# A TonB C-terminal domain and a helical minibinder

An arginine on a strand near the target's C-terminal end is the most distinctive residue of this site: it offers a positive charge beside a largely hydrophobic surface. The target is the TonB C-terminal protein from *Roseivirga pacifica*, and the binder is a 63-residue helical minibinder. All structures and outcomes described here were computed, and none was measured.

Target sequence: MRLHIMFFLLVFIAASCKHSPPQTKNVRVHTSLPPHYPGGTAAWHNHVRSIIYRPKVDGRIYTGVVFLNFLVKTDSTVSDTQVVRGIHPTYDSLAVSILASSGPWVPATEKGQPVDARQAIRIVFPRLK

Starting binder sequence: MSLFDLLDKILDKIENGEKYSEEEAEELLKELRKLAKEEGDSDDELIRLIYQQILSANQEQEQ

The arginine is R122. In the starting model, binder residues D8, D12 and E15 on helix 1 formed salt bridges with it, and L11 lay against it. Nearby, F4 and L7 covered the target's F67. On helix 3, E45 paired with the target's R118, L49 covered R118, Q119 and A120, Q53 bonded to Q119 and A120, and S56 met P34. Each mutant below was built on the current lead and replaced it only if predicted to bind better.

## Hydrophobic contacts of helices 1 and 3

The first mutant combined L7I, L46A and L49H. It was predicted to diminish binding sharply, and the lead stood. L7 had rested on the target's F67 and L49 on R118, Q119 and A120, while L46 only grazed V84 and A120. The mutant's own placement was uncertain; lost hydrophobic bulk on helix 3 may have contributed.

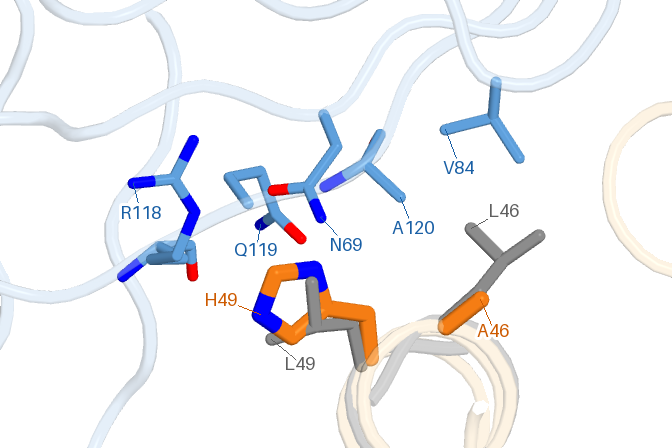
Close-up of L49H and L46A laid onto the earlier pose, with the old side chains gray, the new ones orange and the target's N69, V84, R118, Q119 and A120 blue. Only one of the repeated predictions is pictured each time, with dashes for its possible hydrogen bonds; the description keeps to bonds found in a majority of the models.

The second mutant carried L7V, D8W and E15Y. By the model it was far less likely to bind, so none of the three was kept. D8 had made a backbone hydrogen bond and a salt bridge to R122; E15 had bridged R122 and bonded to H45. Two negative charges near an arginine were lost, a plausible reason for the drop.

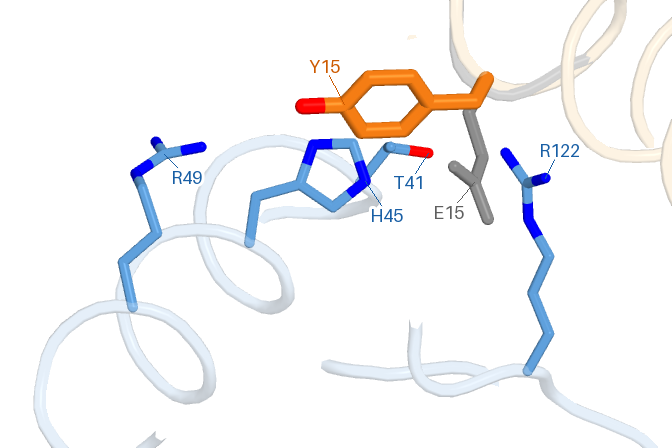
Close-up of E15Y laid onto the earlier pose, with the target's T41, H45, R49 and R122.

Next came L3V and F4W, at the start of helix 1. This pair was expected to enhance affinity and became the current lead. Residue 3 had no steady target contact before or after. W4 covered the same F67, V84 and R85 as F4 had, while D43 gained contact with V84, and L46 with F67 and A120. The larger aromatic surface of tryptophan may have helped, though the two replacements were not separated.

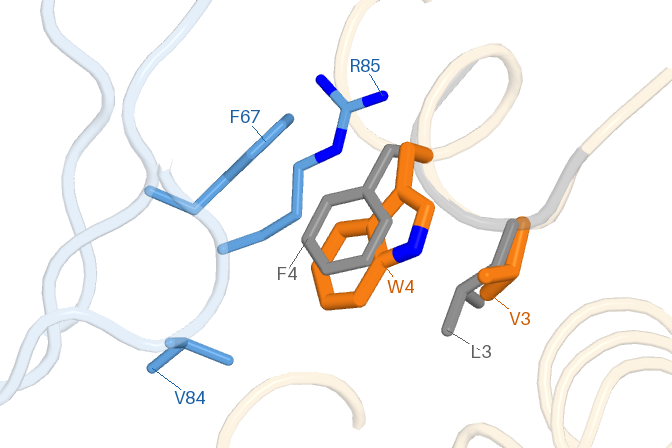
Close-up of F4W and L3V, with the old binder laid onto the new pose beside the target's F67, V84 and R85.

The following mutant paired L11A with L49Y. It was predicted to diminish binding severely, and both leucines stayed. L11 had lain against R122, and L49 against R118, Q119 and A120. Alanine offers much less hydrophobic surface than leucine, which may be part of the cause.

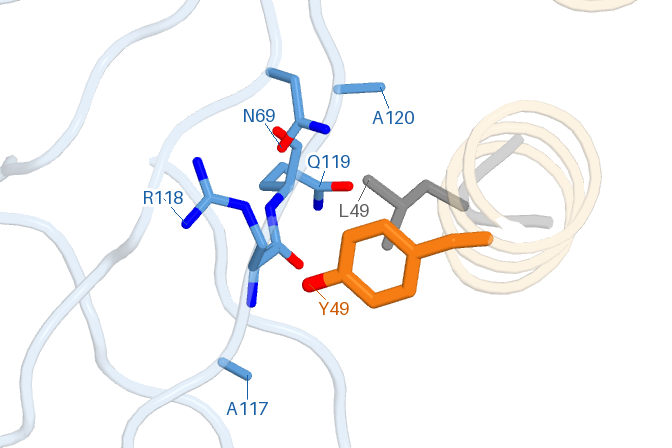
Close-up of L49Y laid onto the earlier pose, with the target's N69, A117, R118, Q119 and A120.

## Acidic side chains near R122 and R118

E15R was then tried with L46V. The mutant was expected to reduce affinity greatly, and the lead was unchanged. E15 had touched T41, bonded to H45 and bridged R122; L46 had covered F67, V84 and A120. Arginine at 15 would set positive charge near positive charge, a likely source of repulsion.

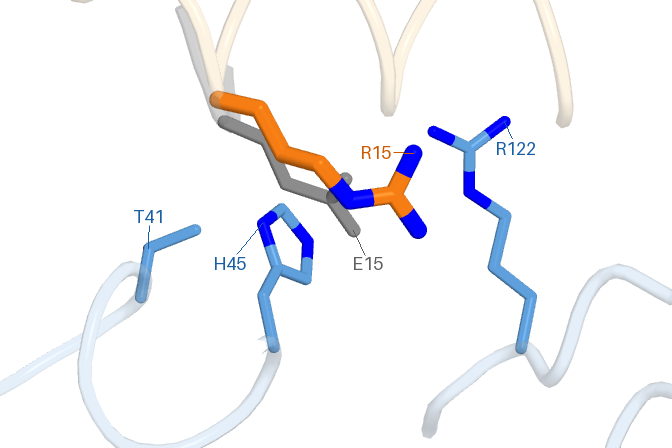
Close-up of E15R laid onto the earlier pose, with the target's T41, H45 and R122.

D12Y and E45D were tested together. By the model, this mutant was much less likely to bind, and neither replacement was retained. D12 had bridged R122 from helix 1, and E45 had bridged R118 from helix 3. Tyrosine carries no charge to answer R122, which may matter, but the share of the shorter acid at 45 is unknown.

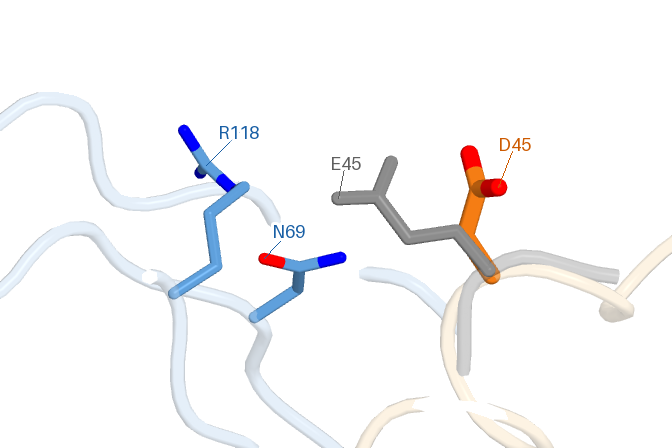
Close-up of E45D, with the target's N69 and R118.

Another mutant joined E15Y, S56Q and E62D. A large loss of binding was predicted, and the lead held. Besides E15's contacts with T41, H45 and R122, the lead had S56 against P34; E62 had no steady contact. The missing negative charge at 15 again offers a reasonable, unproven explanation.

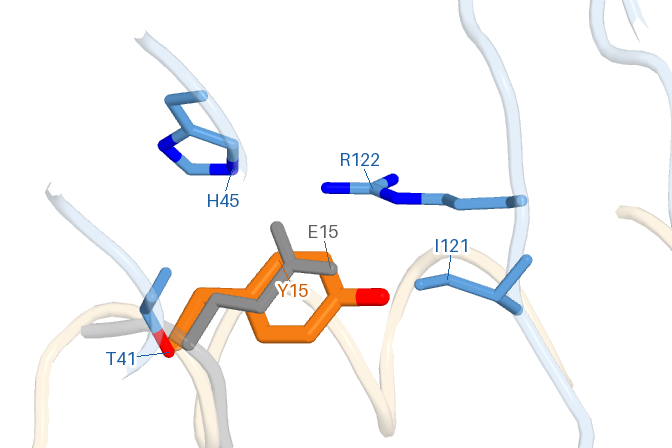
Close-up of E15Y laid onto the earlier pose, with the target's T41, H45, I121 and R122.

## From V84 and R85 across to P34

W4I and D8E were introduced together. The mutant was predicted to diminish binding strongly, so W4 and D8 remained. W4 had covered F67, V84 and R85, while D8 bonded to R122 through its backbone and bridged it with its side chain. Because glutamate keeps the negative charge, the lost aromatic ring at 4 is the likelier weakness, though this pair cannot prove it.

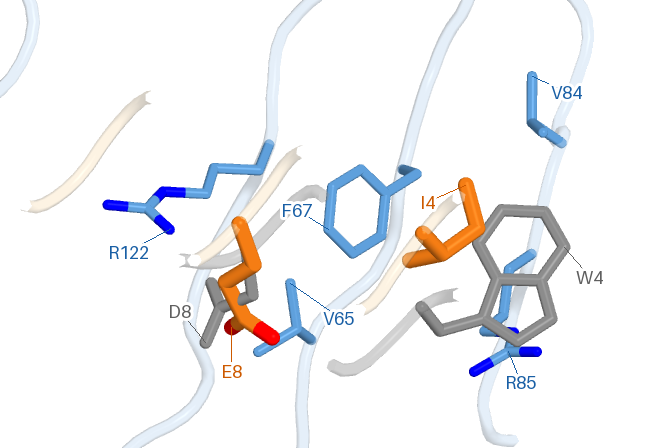
Close-up of W4I and D8E, with the target's V65, F67, V84, R85 and R122.

The next mutant held D8I, Q53K and Q59R. It was far less likely to bind, by the model, and was set aside. D8 had its two links to R122; Q53 had bonded to Q119 and to the backbone of A120; Q59 came only marginally near R28. Isoleucine cannot supply the negative charge that D8 offered R122, one possible reason.

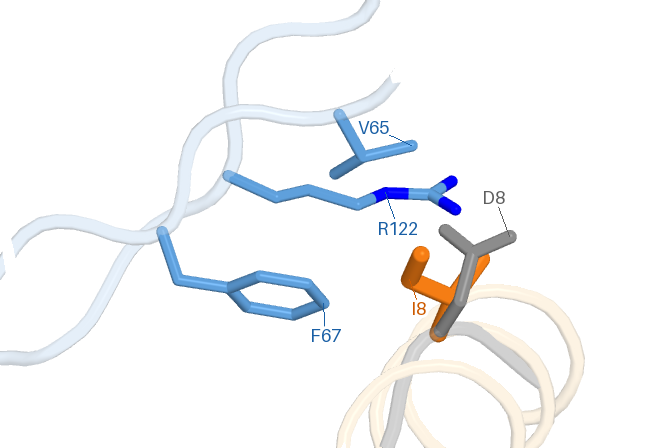
Close-up of D8I laid onto the earlier pose, with the target's V65, F67 and R122.

L49M was combined with Q53E. Affinity was expected to fall steeply, and the lead kept both original residues. L49 had covered R118, Q119 and A120, next to Q53's bonds with Q119 and A120. Methionine is also hydrophobic, so the earlier contacts do not clearly explain the size of the drop.

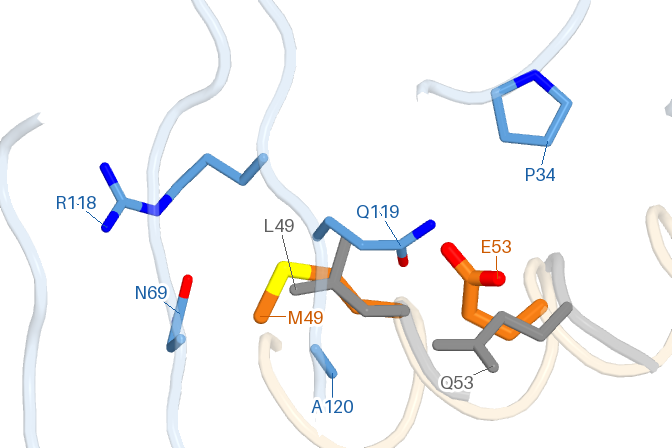
Close-up of L49M and Q53E laid onto the earlier pose, with the target's P34, N69, R118, Q119 and A120.

Toward the end of helix 3, one mutant took L55D, Q59H and Q61N. It too was predicted to diminish binding sharply, and was not adopted. L55 and Q61 had no steady target contact, and Q59 had only a faint one with R28. The contacts therefore give no explanation; a charge in place of L55 might have disturbed the binder itself.

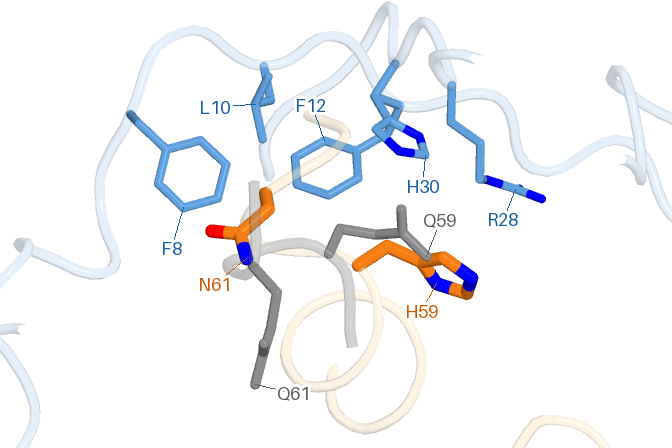
Close-up of Q59H and Q61N laid onto the earlier pose, with the target's F8, L10, F12, R28 and H30.

Back on helix 1, L11I was paired with E15D. The model made this mutant much less likely to bind, and the lead was untouched. L11 had lain against R122, while E15 had reached T41, H45 and R122. Aspartate keeps the charge but is shorter, so it may not have served all three target residues.

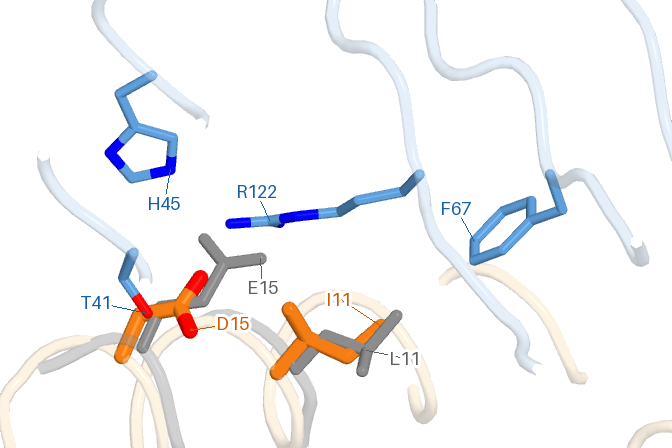
Close-up of E15D and L11I laid onto the earlier pose, with the target's T41, H45, F67 and R122.

## Aromatic surface around F67

W4Y was tried with Q63W. Predicted binding was essentially unchanged, so the lead kept W4 and Q63. Y4 covered the same F67, V84 and R85 as W4. W63 newly touched H36 and G40, while L46 lost A120. Tyrosine's aromatic ring may be enough at position 4, although a change at 63 could have masked a difference.

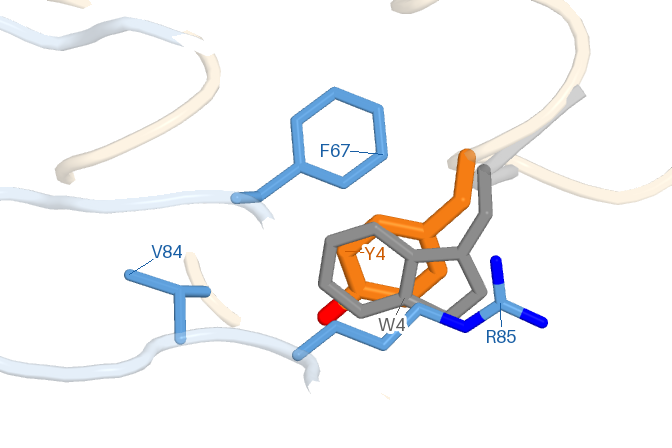
Close-up of W4Y, with the target's F67, V84 and R85.

A further mutant carried E15R, L49Q and E60F. It was expected to reduce affinity greatly, and was dropped. E15 had bridged R122 and bonded to H45, and L49 had covered R118, Q119 and A120; E60 had no steady contact. Positive charge at 15 and a polar side chain at 49 both seem poor matches, but their effects cannot be separated.

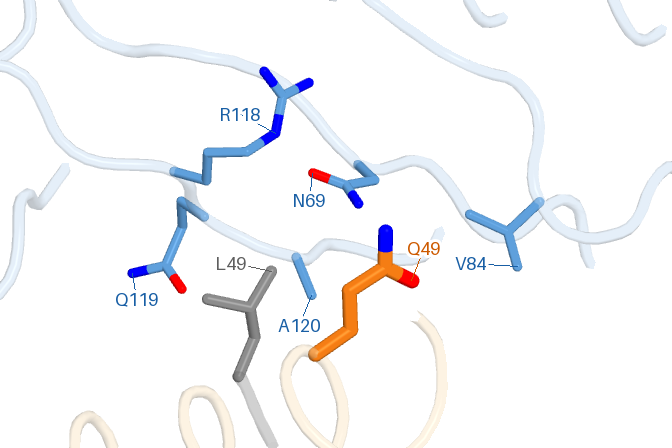
Close-up of L49Q laid onto the earlier pose, with the target's N69, V84, R118, Q119 and A120.

L11F and L46F came next, one on each helix. Together they were predicted to boost binding, and the pair entered the current lead. F11 kept R122 and added F67, A120 and I121; F46 kept F67, V84 and A120 and added L68. The binder's pose shifted, and I50 gained A120. Larger aromatic side chains probably suited this hydrophobic patch, though neither was tested alone.

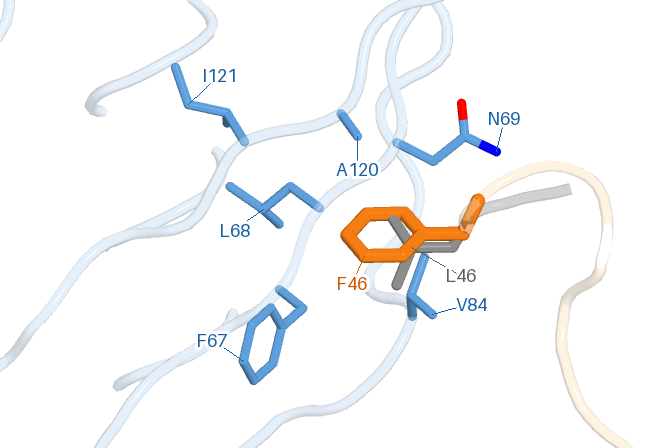
Close-up of L46F, with the target's F67, L68, N69, V84, A120 and I121.

## The end of helix 3 and the surroundings of R122

S56E and E62L were combined. By the model the mutant was far less likely to bind, and the lead remained. S56 had rested on P34, and E62 had touched nothing steadily. A larger, charged side chain may fit poorly against the proline, but these contacts only weakly account for so large a loss.

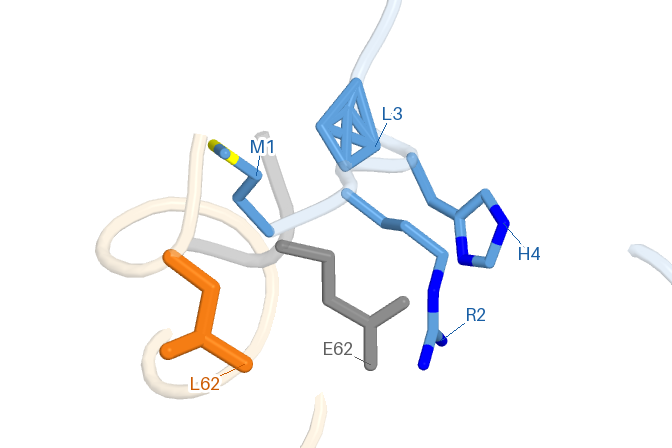
Close-up of E62L laid onto the earlier pose, with the target's M1, R2, L3 and H4.

Another mutant brought F11M, E15K and E60Y. Binding was predicted to diminish drastically, and all three were discarded. F11 had covered F67, A120, I121 and R122; E15 had touched T41 and H45 and bridged R122. E60 had no steady contact. Lysine near R122 probably brought like charges together.

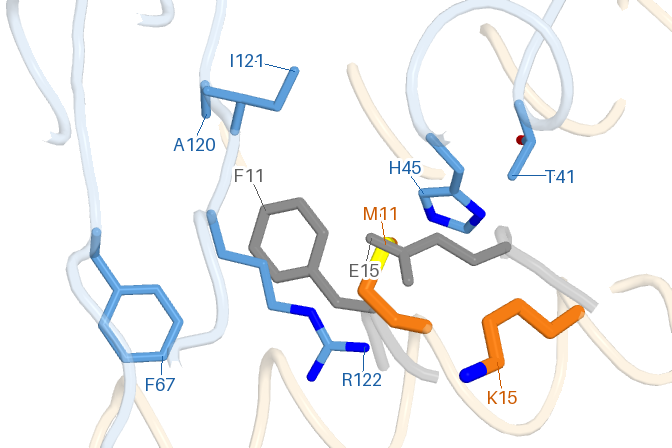
Close-up of F11M and E15K laid onto the earlier pose, with the target's T41, H45, F67, A120, I121 and R122.

D8E, K19S and Q53K were then joined. This mutant was expected to enhance affinity and became the lead. E8 gave up both links to R122 and rested on V65 instead. K53 kept the bond to A120's backbone but lost Q119, and residue 19, in a loop, had no steady contact either way. F11 also lost A120, and F46 lost L68. With fewer contacts overall, the gain is not explained by them.

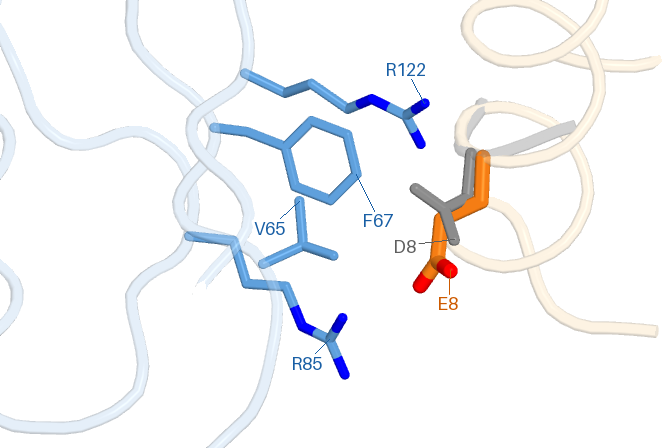
Close-up of D8E, with the target's V65, F67, R85 and R122.

That mutant was the overall best, predicted to bind far better than the starting design. It carries L3V, F4W, D8E, L11F, K19S, L46F and Q53K.

Final binder sequence: MSVWDLLEKIFDKIENGESYSEEEAEELLKELRKLAKEEGDSDDEFIRLIYQKILSANQEQEQ

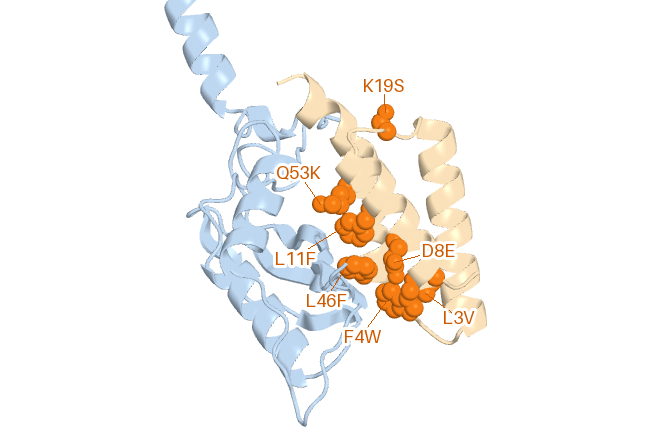
The whole final complex, with the target pale blue, the binder pale orange and the side chains that differ from the start shown as orange spheres.

## What this target wants from a binder

The predictions favor a broad hydrophobic surface over F67, V84 and A120, flanked by acids. Position 4 suits an aromatic residue: tryptophan and tyrosine ranked alike, while isoleucine appeared only in a mutant that fell sharply. Phenylalanine at 11 and 46 is favored as a pair; smaller residues there always accompanied large losses.

Near R122, glutamate at 15 looks most valuable. Tyrosine, arginine, lysine and even aspartate all came with steep drops, though never alone. Keeping D12 for R122 and E45 for R118 is prudent, on the evidence of one joint mutant. Position 8 is less settled: its salt bridge was dispensable in the final design, where glutamate met V65.

On helix 3, leucine at 49 is favored over histidine, tyrosine, methionine and glutamine, again only in combinations. Position 53 accepted lysine in one setting but not another, and small S56 is best left against P34. Above all, the predictions advise against positive charge at 15 and against trimming the hydrophobic surface at 11 and 46.